The target is the A-kinase anchor protein 17A-like protein of Palaemon carinicauda, possibly just one domain of it.

Target sequence: MLINSGKLPEEDIAAAYDLLEKAEAEFIEKHVSADPKTEGMKAETIAEAEIRGIAAEENLIKFRMMAEREVREEKERQRAREIVNHQREEARHARDMEEKAREYAREIERRKEKGREEAREIARNARALELLNARARSSTQTGVTPAVHDPVFDVANAQKLIPKLTEAPHGSFDYF

Starting binder sequence: MSVKEKRQEIIEILQTFKEKVDRLWDKYISKGGNTLEDIVKSLSEFYDILDETTDKLIEVINS

A model of the two together, with the target as the first chain:
């Protein structure tokens, strides 16, 4: 919005024009109402008054035409400002949508990282279990008899836990 | 000149116009106001006031 254009609003100019046009009609009507002899005025006397009225009315028409031009120019400026404002709103909306898309992408990456962290934890637990199994076998290996195999310490069982946390490509996330 | 200043000046011009027209009518009535010459003079003075007021309004628009 232009802060200081120096141009008048349409309402002020139209109100001034209407007031003057109405005042002319009212003043003439006062004379007609107050004195019926106005109908019998001499032609020359009436023509003289009409000639002066014509000049004033032409000047009023000039004022009206200047005022209408200023109104058109202000409407054009307003329309230009509205176009710029609309473009700014569209740009803001596009930025908001792009930001939401980035937030969604970051959320997906956080979920993937959490899955990787869980997979690393499972692998650490499986390796710790493997080391415990190795130490248990080493402790009992002084005997010839094989230790009773405890399924809890079986490395094969630890491997079954890993696939649940691996991001297998079921429903591949290949982005174009 | 700002829009607020132009608006105020237009209001003052129109107030002055109304005052001049009211005084013109009172002058016409106070004289008895019934001759053809009196009516023509009253209308001529009104149009002079109207023309002067219109010129002042045009100056405000162009300022």
């Amino acid at each position: 919005m232009l802060i200081n254009s120096g141009k008048l609003p349409e309402e002020d100019i139209a109100a001034a024009y209407d007031l003057l046009e109405k005042a002319e009609a009212e003043f003439i009507e006062k004379h007609v109402s107050a004195d019926p002899k106005t109908e019998g005025m001499k032609a020359e006397t009436i023509a003289e008054a009409e000639i002066r009225g014509i000049a004033a009315e032409e000047n009023l028409i000039k004022f009206r035409m200047m005022a209408e031009r200023e109104v058109r120019e202000e409407k054009e400026r307003q329309r230009a400002r509205e176009i710029v404002n609309h473009q700014r709103e569209e740009a803001r909306h596009a930025r908001d949508m792009e930001e939401k898309a980035r937030e969604y992408a970051r959320e997906i990456e956080r979920r993937k990282e959490k899955g990787r962290e869980e997979a690393r934890e499972i692998a650490r637990n499986a390796r710790a279990l493997e080391l415990l199994n190795a130490r248990a076998r080493s402790s009992t290996q002084t005997g010839v008899t094989p230790a009773v195999h405890d399924p809890v310490f079986d490395v094969a069982n630890a491997q079954k836990l890993i696939p649940k946390l691996t991001e297998a490509p079921h429903g591949s996330f290949d982005y174009f | 000149m700002s829009v607020k200043e132009k608006r105020q000046e237009i209001i003052e011009i129109l107030q002055t116009f109304k005052e001049k027209v009211d005084r013109l009518w009172d002058k016409y009535i106070s004289k008895g106001g019934n001759t053809l010459e009196d009516i023509v003079k009253s209308l001529s003075e009104f149009y002079d006031i109207l023309d002067e007021t219109t010129d002042k309004l045009i100056e405000v628009i162009n300022s």

All structures here are computed, and every change in binding is a prediction from the modelled interface rather than a measurement.

Round 1 changes the binder's lysine 6 to arginine and isoleucine 58 to alanine: probable impairment. The variant cannot be placed reliably on the target. In the starting design, Lys6 has no lasting contact, while Ile58, on the second helix, rests against the target's Lys62, Phe63 and Met66. Alanine would leave much of that greasy patch uncovered, making it the likelier cause. The starting design remains the parent sequence, the best so far and the basis for the next round.

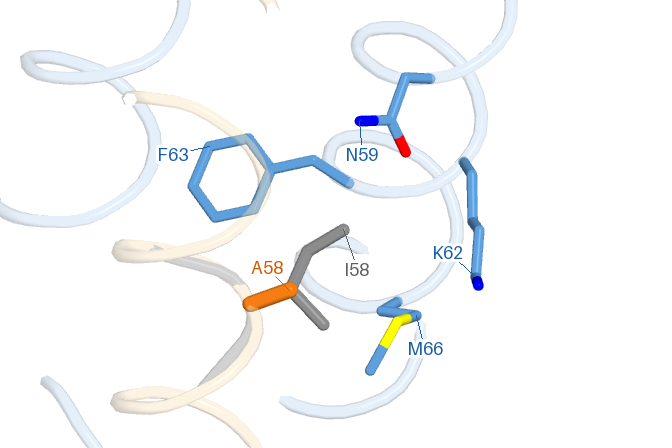
Isoleucine 58 to alanine, overlaid on the earlier pose near target Lys62, Phe63 and Met66, with the old side chain gray, the new one orange and target residues blue. Each close-up shows one of several predicted models, with close polar atoms joined by dashes; the text follows the consensus of the predictions, so the two can differ.

In round 2, substituting asparagine 34 to aspartate and phenylalanine 46 to methionine reduces predicted affinity. Binder position 34, in the loop between the helices, only grazes the target either way. Phe46 covers the target's Ala23, Glu24 and Phe27, whereas methionine misses Glu24, and the binder's neighboring Tyr47 loses its hydrogen bond to that glutamate. A rigid ring may fill this space better than a flexible chain. Neither substitution is kept.

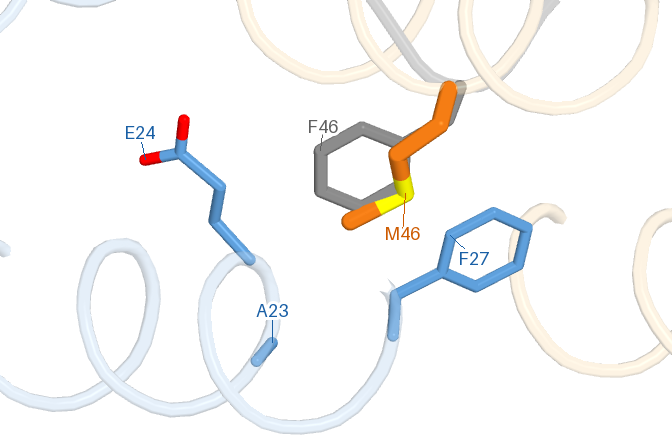
Phenylalanine 46 to methionine beside target Ala23, Glu24 and Phe27.

On the round 3 prediction, lysine 18 to glutamine, glycine 33 to proline and leucine 36 to lysine would make binding weaker. Binder positions 18 and 33 stay clear of the target. In the loop, Lys36 keeps leucine's contact with the target's Met41 and adds Thr38, while the binder's Tyr28 leaves target His31. These contacts offer no clear explanation, though proline might strain the turn. The parent sequence stands.

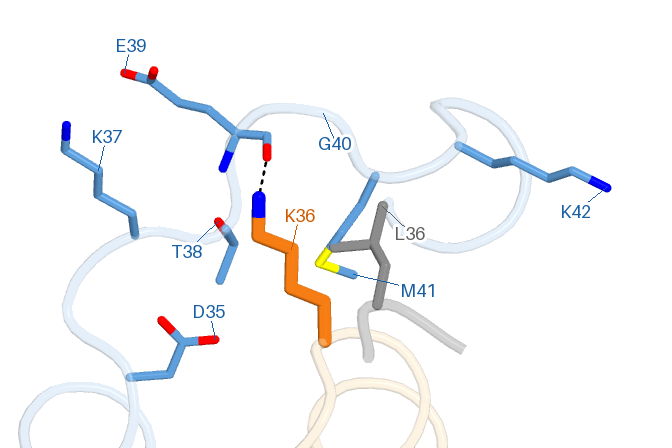
Leucine 36 to lysine near target Thr38 and Met41.

Round 4 brings glycine 33 to arginine and threonine 35 to valine: probable wash. Both new loop residues merely brush the target's Lys37, as Thr35 already does, and gains elsewhere are matched by losses. These side chains seem too peripheral to matter much, and the parent sequence is unchanged.

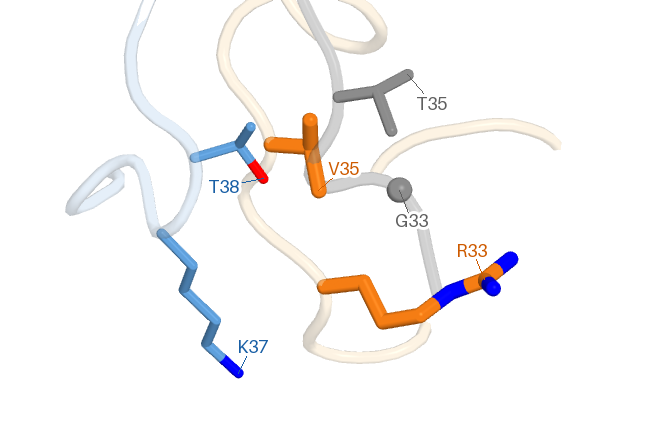
Threonine 35 to valine and glycine 33 to arginine near target Lys37 and Thr38.

The round 5 substitutions, leucine 24 to serine and phenylalanine 46 to methionine, lower the computed affinity. Leu24, on the binder's first helix, leans on the target's Phe27, a contact that small, polar serine gives up. Met46 touches target Phe27 and His31 but leaves Ala23 and Glu24, and the binder's Tyr47 again loses its hydrogen bond. That recurrence suggests Phe46 helps position its neighbor. Both are discarded.

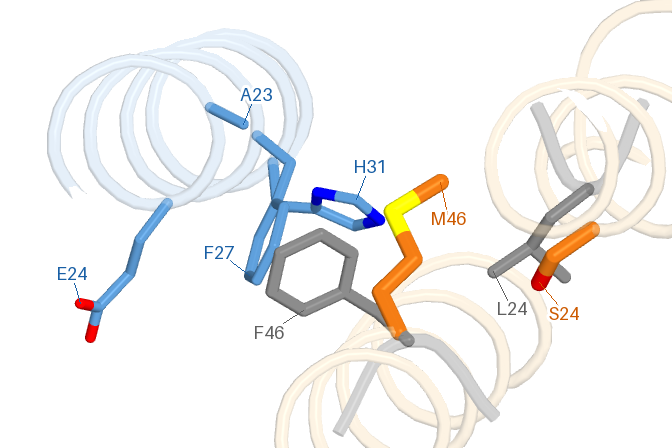
Phenylalanine 46 to methionine and leucine 24 to serine around target Ala23, Glu24, Phe27 and His31.

As modelled in round 6, valine 3 to serine with phenylalanine 17 to methionine would weaken binding. No dependable arrangement of the complex emerges. The binder's Val3 has no persistent contact to lose, but its Phe17 spans the target's Leu19, Leu20 and Ala23. Losing a broad ring from that hydrophobic surface is the more plausible cause, and the parent sequence stays.

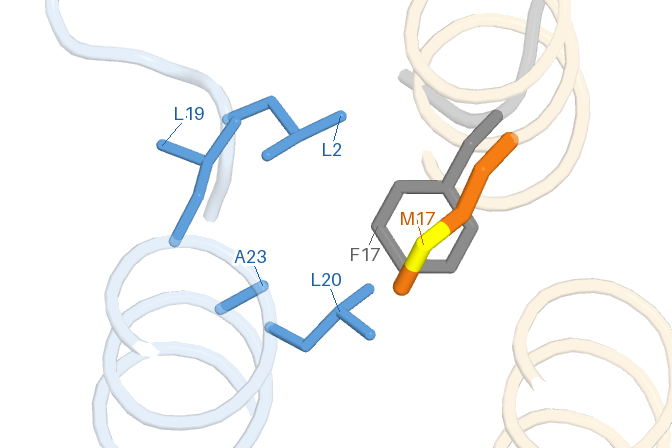
Phenylalanine 17 to methionine by target Leu19, Leu20 and Ala23.

Round 7 pairs arginine 7 to alanine with glutamate 37 to aspartate: probable improvement. Arg7, on the binder's first helix, forms a salt bridge with the target's Asp12; alanine gives this up and sits against target Pro9. Asp37, at the start of the second helix, makes a faint new contact with target Met41. The binder's Val3, Lys4 and Ile10 also gain contacts, so removing the long arginine may let the first helix settle closer, although neither substitution is tested alone. This variant becomes the parent sequence.

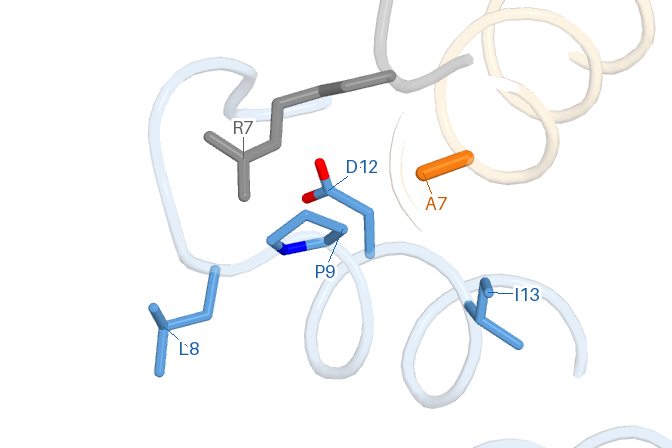
Arginine 7 to alanine near target Pro9 and Asp12.

In round 8, the valine 3 to glutamate and threonine 54 to tyrosine substitutions sharply reduce predicted affinity. The binder's Val3 now touches the target's Pro9, Glu70 and Glu74; glutamate retains only Pro9, perhaps repelled by the two acids. On the second helix, Thr54 lies against target Asn59, but the bulkier tyrosine meets target Tyr17 and Leu20 instead. The binder shifts position, and its Lys6 loses a salt bridge to target Glu70. Neither is retained.

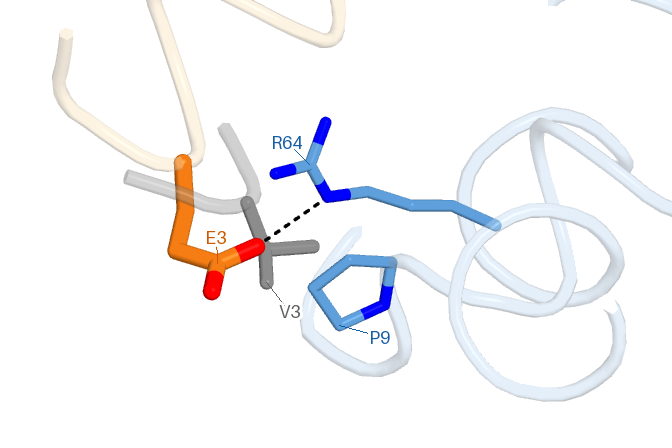
Valine 3 to glutamate with target Pro9 and Arg64, the old binder overlaid on the new pose.

On the round 9 prediction, isoleucine 11 to methionine and leucine 36 to tyrosine would leave binding about the same. On the binder's first helix, Met11 keeps the contact with target Asp12 but drops Ile3. Tyr36 meets target Met41 just as leucine does, so the extra bulk in the loop apparently adds little. The parent sequence carries on.

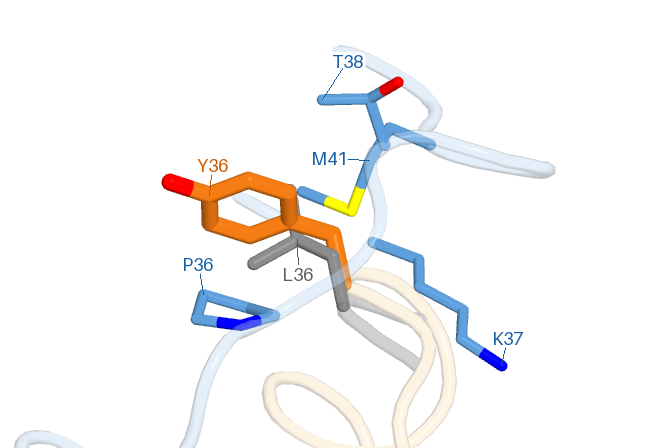
Leucine 36 to tyrosine beside target Lys37, Thr38 and Met41.

Round 10 combines aspartate 55 to threonine with isoleucine 58 to tryptophan: probable impairment. The binder's Asp55 hydrogen-bonds to the target's Asn59, and threonine does not. Trp58 still reaches target Phe63 and Met66 but loses Lys62, and contacts at the start of the binder's first helix fall away. Either the missing bond or an oversized ring could be responsible, and both substitutions are dropped.

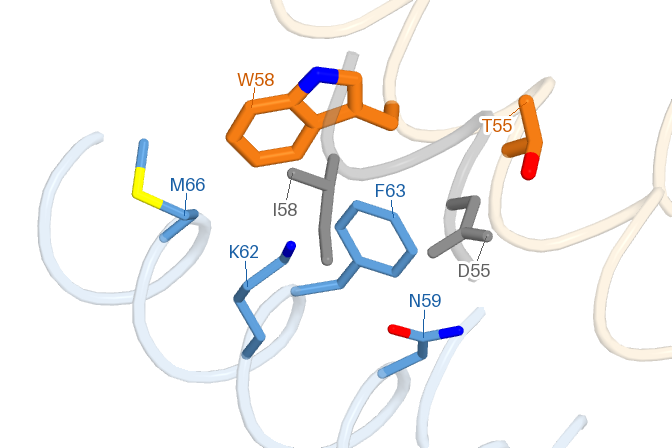
Isoleucine 58 to tryptophan and aspartate 55 to threonine near target Asn59, Lys62, Phe63 and Met66.

The round 11 substitutions, valine 3 to tyrosine and valine 40 to proline, enhance predicted affinity. The binder's Tyr3 trades valine's contact with target Pro9 for Glu11, Ile13 and Val71, keeps Glu70 and Glu74, and hydrogen-bonds to the target backbone at Glu10, Glu11 and Ile13. A large ring with a polar tip suits this partly greasy, partly polar site. Pro40 keeps target Thr45 but loses Met41, and may stabilize the first turn of the second helix. The credit cannot be divided, and both enter the parent sequence.

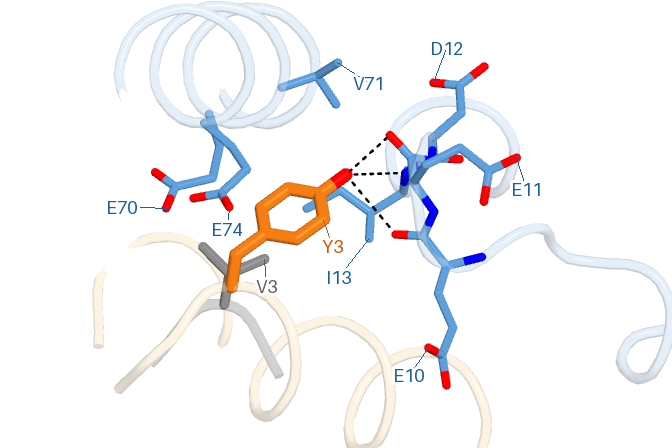
Valine 3 to tyrosine among target Glu10, Glu11, Ile13, Glu70, Val71 and Glu74.

By the round 12 calculation, asparagine 34 to proline, leucine 36 to glycine and serine 44 to alanine would make binding stronger. Pro34 exchanges a backbone hydrogen bond to the target's Lys37 for contact with His31. Gly36 gives up leucine's contacts with target Gly40 and Met41 and bonds to Lys37, backbone to backbone. Ala44 nestles against target Ala49, where serine only skims Arg52. The binder's Asp37 also gains a hydrogen bond to the backbone of target Lys42, suggesting that the reshaped loop fits more closely. All three join the parent sequence.

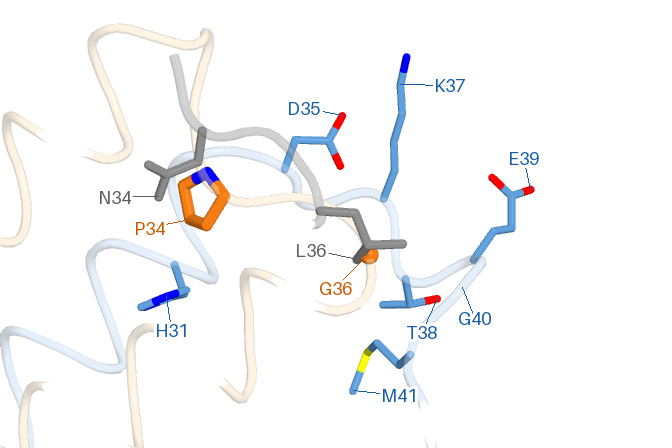
Leucine 36 to glycine and asparagine 34 to proline near target His31, Lys37, Gly40 and Met41.

Round 13 tries proline 40 to leucine with aspartate 51 to asparagine: probable impairment. Both keep their target partners, which are Met41, Thr45 and Ile46 for position 40, and Ala56 and Asn59 for position 51. The direct contacts therefore do not explain the result. The binder's Asp37 does lose its hold on target Lys42, hinting that proline helps shape the adjacent turn. The parent sequence is kept.

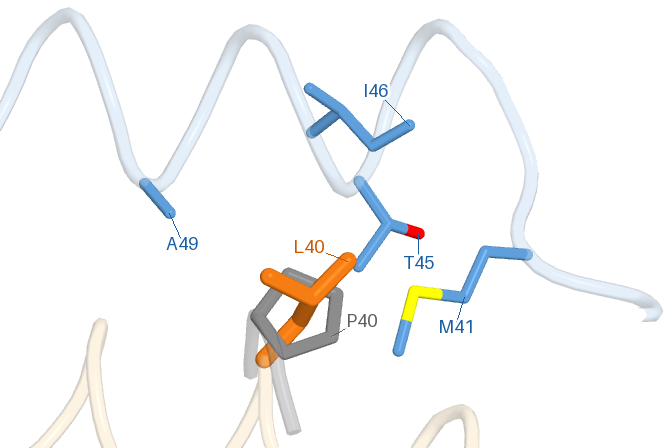
Proline 40 to leucine against target Met41, Thr45 and Ile46.

In round 14, threonine 35 to tyrosine, proline 40 to tyrosine and tyrosine 47 to glutamine greatly reduce expected affinity. The binder's placement becomes uncertain. In the parent sequence, Thr35 touches the target's Lys37 and Pro40 fits against Met41, Thr45 and Ile46, while Tyr47 hydrogen-bonds to Glu24 and lies over Arg52, Gly53 and Ala56. Glutamine could hardly replace that flat ring, though the two new tyrosines may also crowd the loop region. None is carried forward.

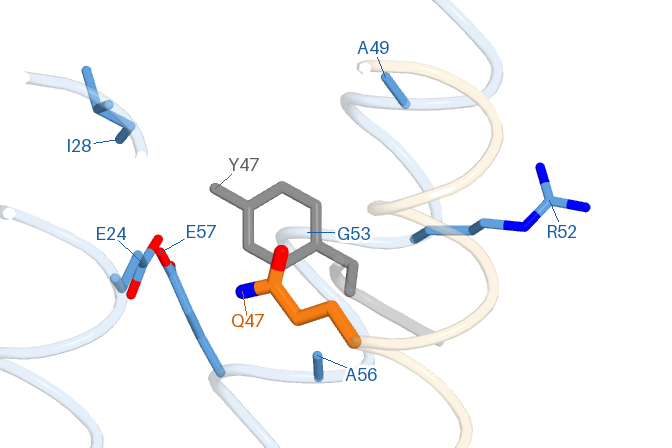
Tyrosine 47 to glutamine, overlaid on the earlier pose near target Glu24, Arg52, Gly53 and Ala56.

On the round 15 prediction, leucine 43 to phenylalanine and leucine 57 to isoleucine would make binding much weaker. Both lie on the binder's second helix. Phe43 adds the target's Ile28 and His31 to leucine's contact with Phe27, and Ile57 keeps Phe63. Yet the binder's Val21 loses target Phe27, and its Tyr3 and Asp37 each lose a hydrogen bond. The larger ring may wedge the partners apart despite touching more residues. The parent sequence holds.

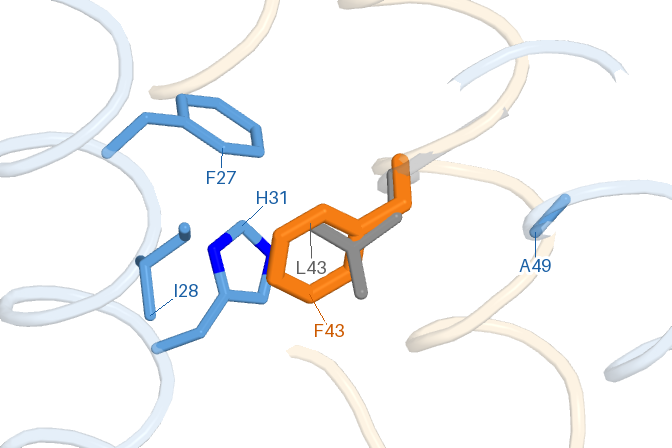
Leucine 43 to phenylalanine beside target Phe27, Ile28 and His31.

Round 16 introduces phenylalanine 46 to tyrosine, leucine 50 to isoleucine and isoleucine 58 to valine: probable severe impairment. The model finds no trustworthy docking. In the parent sequence, these second-helix residues cover the target's Ala23, Glu24 and Phe27, then Leu20 and Ala56, then Lys62, Phe63 and Met66. An added hydroxyl, a moved branch and a lost carbon look modest, but together they may spoil a close fit. All are set aside.

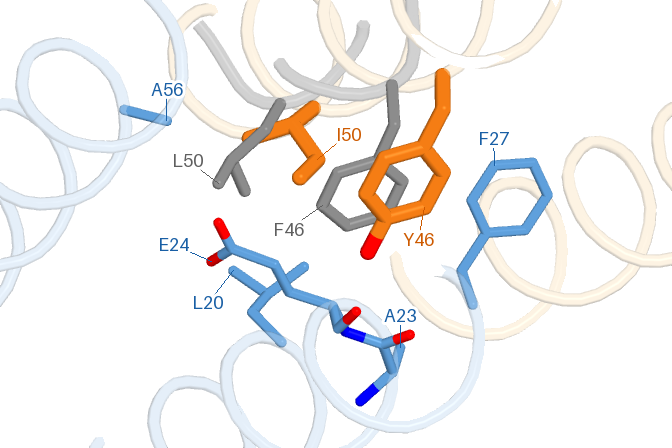
Phenylalanine 46 to tyrosine and leucine 50 to isoleucine near target Leu20, Ala23, Glu24, Phe27 and Ala56.

The round 17 substitutions, isoleucine 10 to valine and isoleucine 61 to valine, markedly reduce modelled affinity. The binder's Val10 keeps target Ile13 but loses Leu8. Near the binder's C-terminus, Ile61 contacts the target's Ile13, Phe63, Met66 and Ala67, whereas valine holds none of them and the binder shifts. These hydrophobic contacts seem to need isoleucine's full reach, so the parent sequence stays.

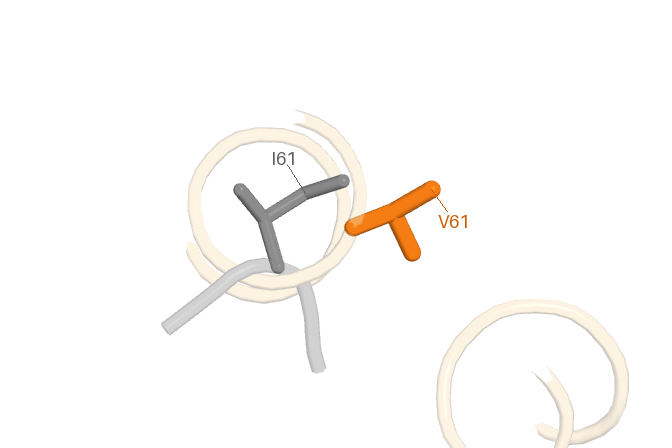
Isoleucine 61 to valine, with the old binder overlaid on the new pose and no target residue close enough to draw.

As computed in round 18, tyrosine 3 to leucine, lysine 18 to arginine and aspartate 51 to asparagine would make binding essentially no different. The binder's Leu3 loses tyrosine's hydrogen bonds but touches the target's Pro9, Ile13, Glu70 and Glu74. Arg18 moves from target Ile3 to Met1, and Asn51 preserves the bond to target Asn59. Tyrosine thus appears replaceable, at least in this combination. The parent sequence is unchanged.

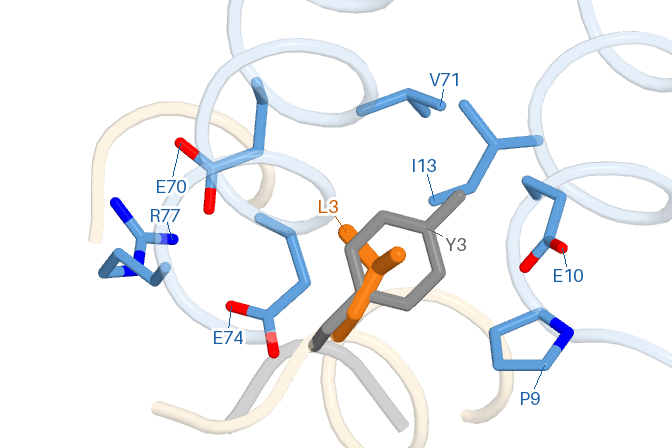
Tyrosine 3 to leucine near target Pro9, Ile13, Glu70 and Glu74.

Round 19 makes tyrosine 3 to leucine, glycine 36 to valine and isoleucine 58 to serine: probable severe impairment. The binder's Leu3 now reaches only target Glu74. Val36 swaps the backbone bond to target Lys37 for contact with Met41, and Ser58 scarcely reaches target Phe63 and Met66. Since Leu3 is tolerated in round 18, the disturbed loop and the loss of hydrophobic bulk at position 58 are the stronger suspects. None is kept.

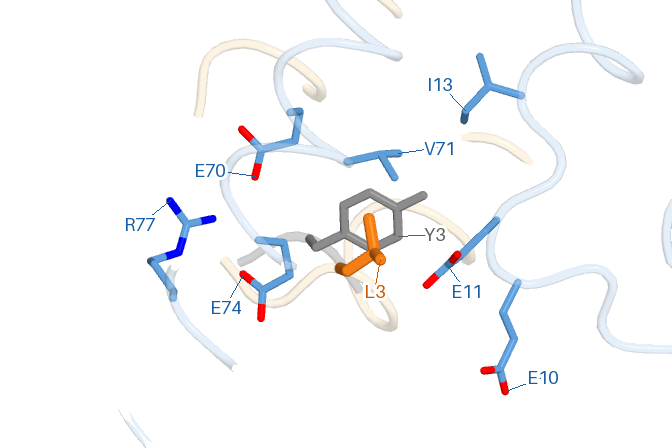
Tyrosine 3 to leucine with target Glu10, Glu11, Ile13, Glu70 and Glu74.

The best design is the round 12 variant, which carries Tyr3, Ala7, Pro34, Gly36, Asp37, Pro40 and Ala44. Its interface is modelled with confidence, and its predicted binding is far better than that of the starting design.

Final binder sequence: MSYKEKAQEIIEILQTFKEKVDRLWDKYISKGGPTGDDIPKSLAEFYDILDETTDKLIEVINS

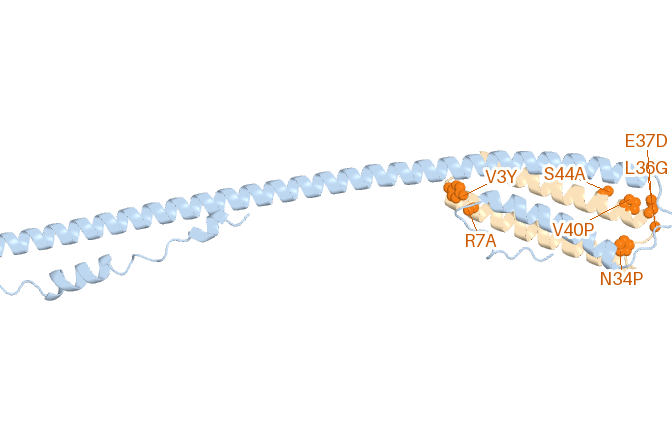
The final complex, with the target pale blue, the binder pale orange and side chains that differ from the start as orange spheres.

The predictions favor a binder that closely covers the target's hydrophobic stretch through Leu20, Ala23, Phe27 and Phe63. On the binder, that means phenylalanine at 17 and 46, leucine at 24, 43, 50 and 57, and isoleucine at 10, 58 and 61. Polar support comes from the binder's Tyr47, bonded to target Glu24, and from positions 51 and 55, bonded to target Asn59. Because every round changes several residues, these individual preferences are inferences.

The modelled gains come mainly at the two ends of the interface. Near the target's Ile13, Glu70 and Glu74, the predictions favor tyrosine or possibly leucine at binder position 3, with a small residue at 7. Along target residues 37 to 45, they favor a compact binder turn built from Pro34, Gly36, Asp37 and Pro40, followed by a small Ala44 facing target Ala49. They argue against an acid at binder position 3, large rings at 43, 54 or 58, methionine in place of either phenylalanine, and shortening the isoleucines that meet the target's Phe63 and Met66.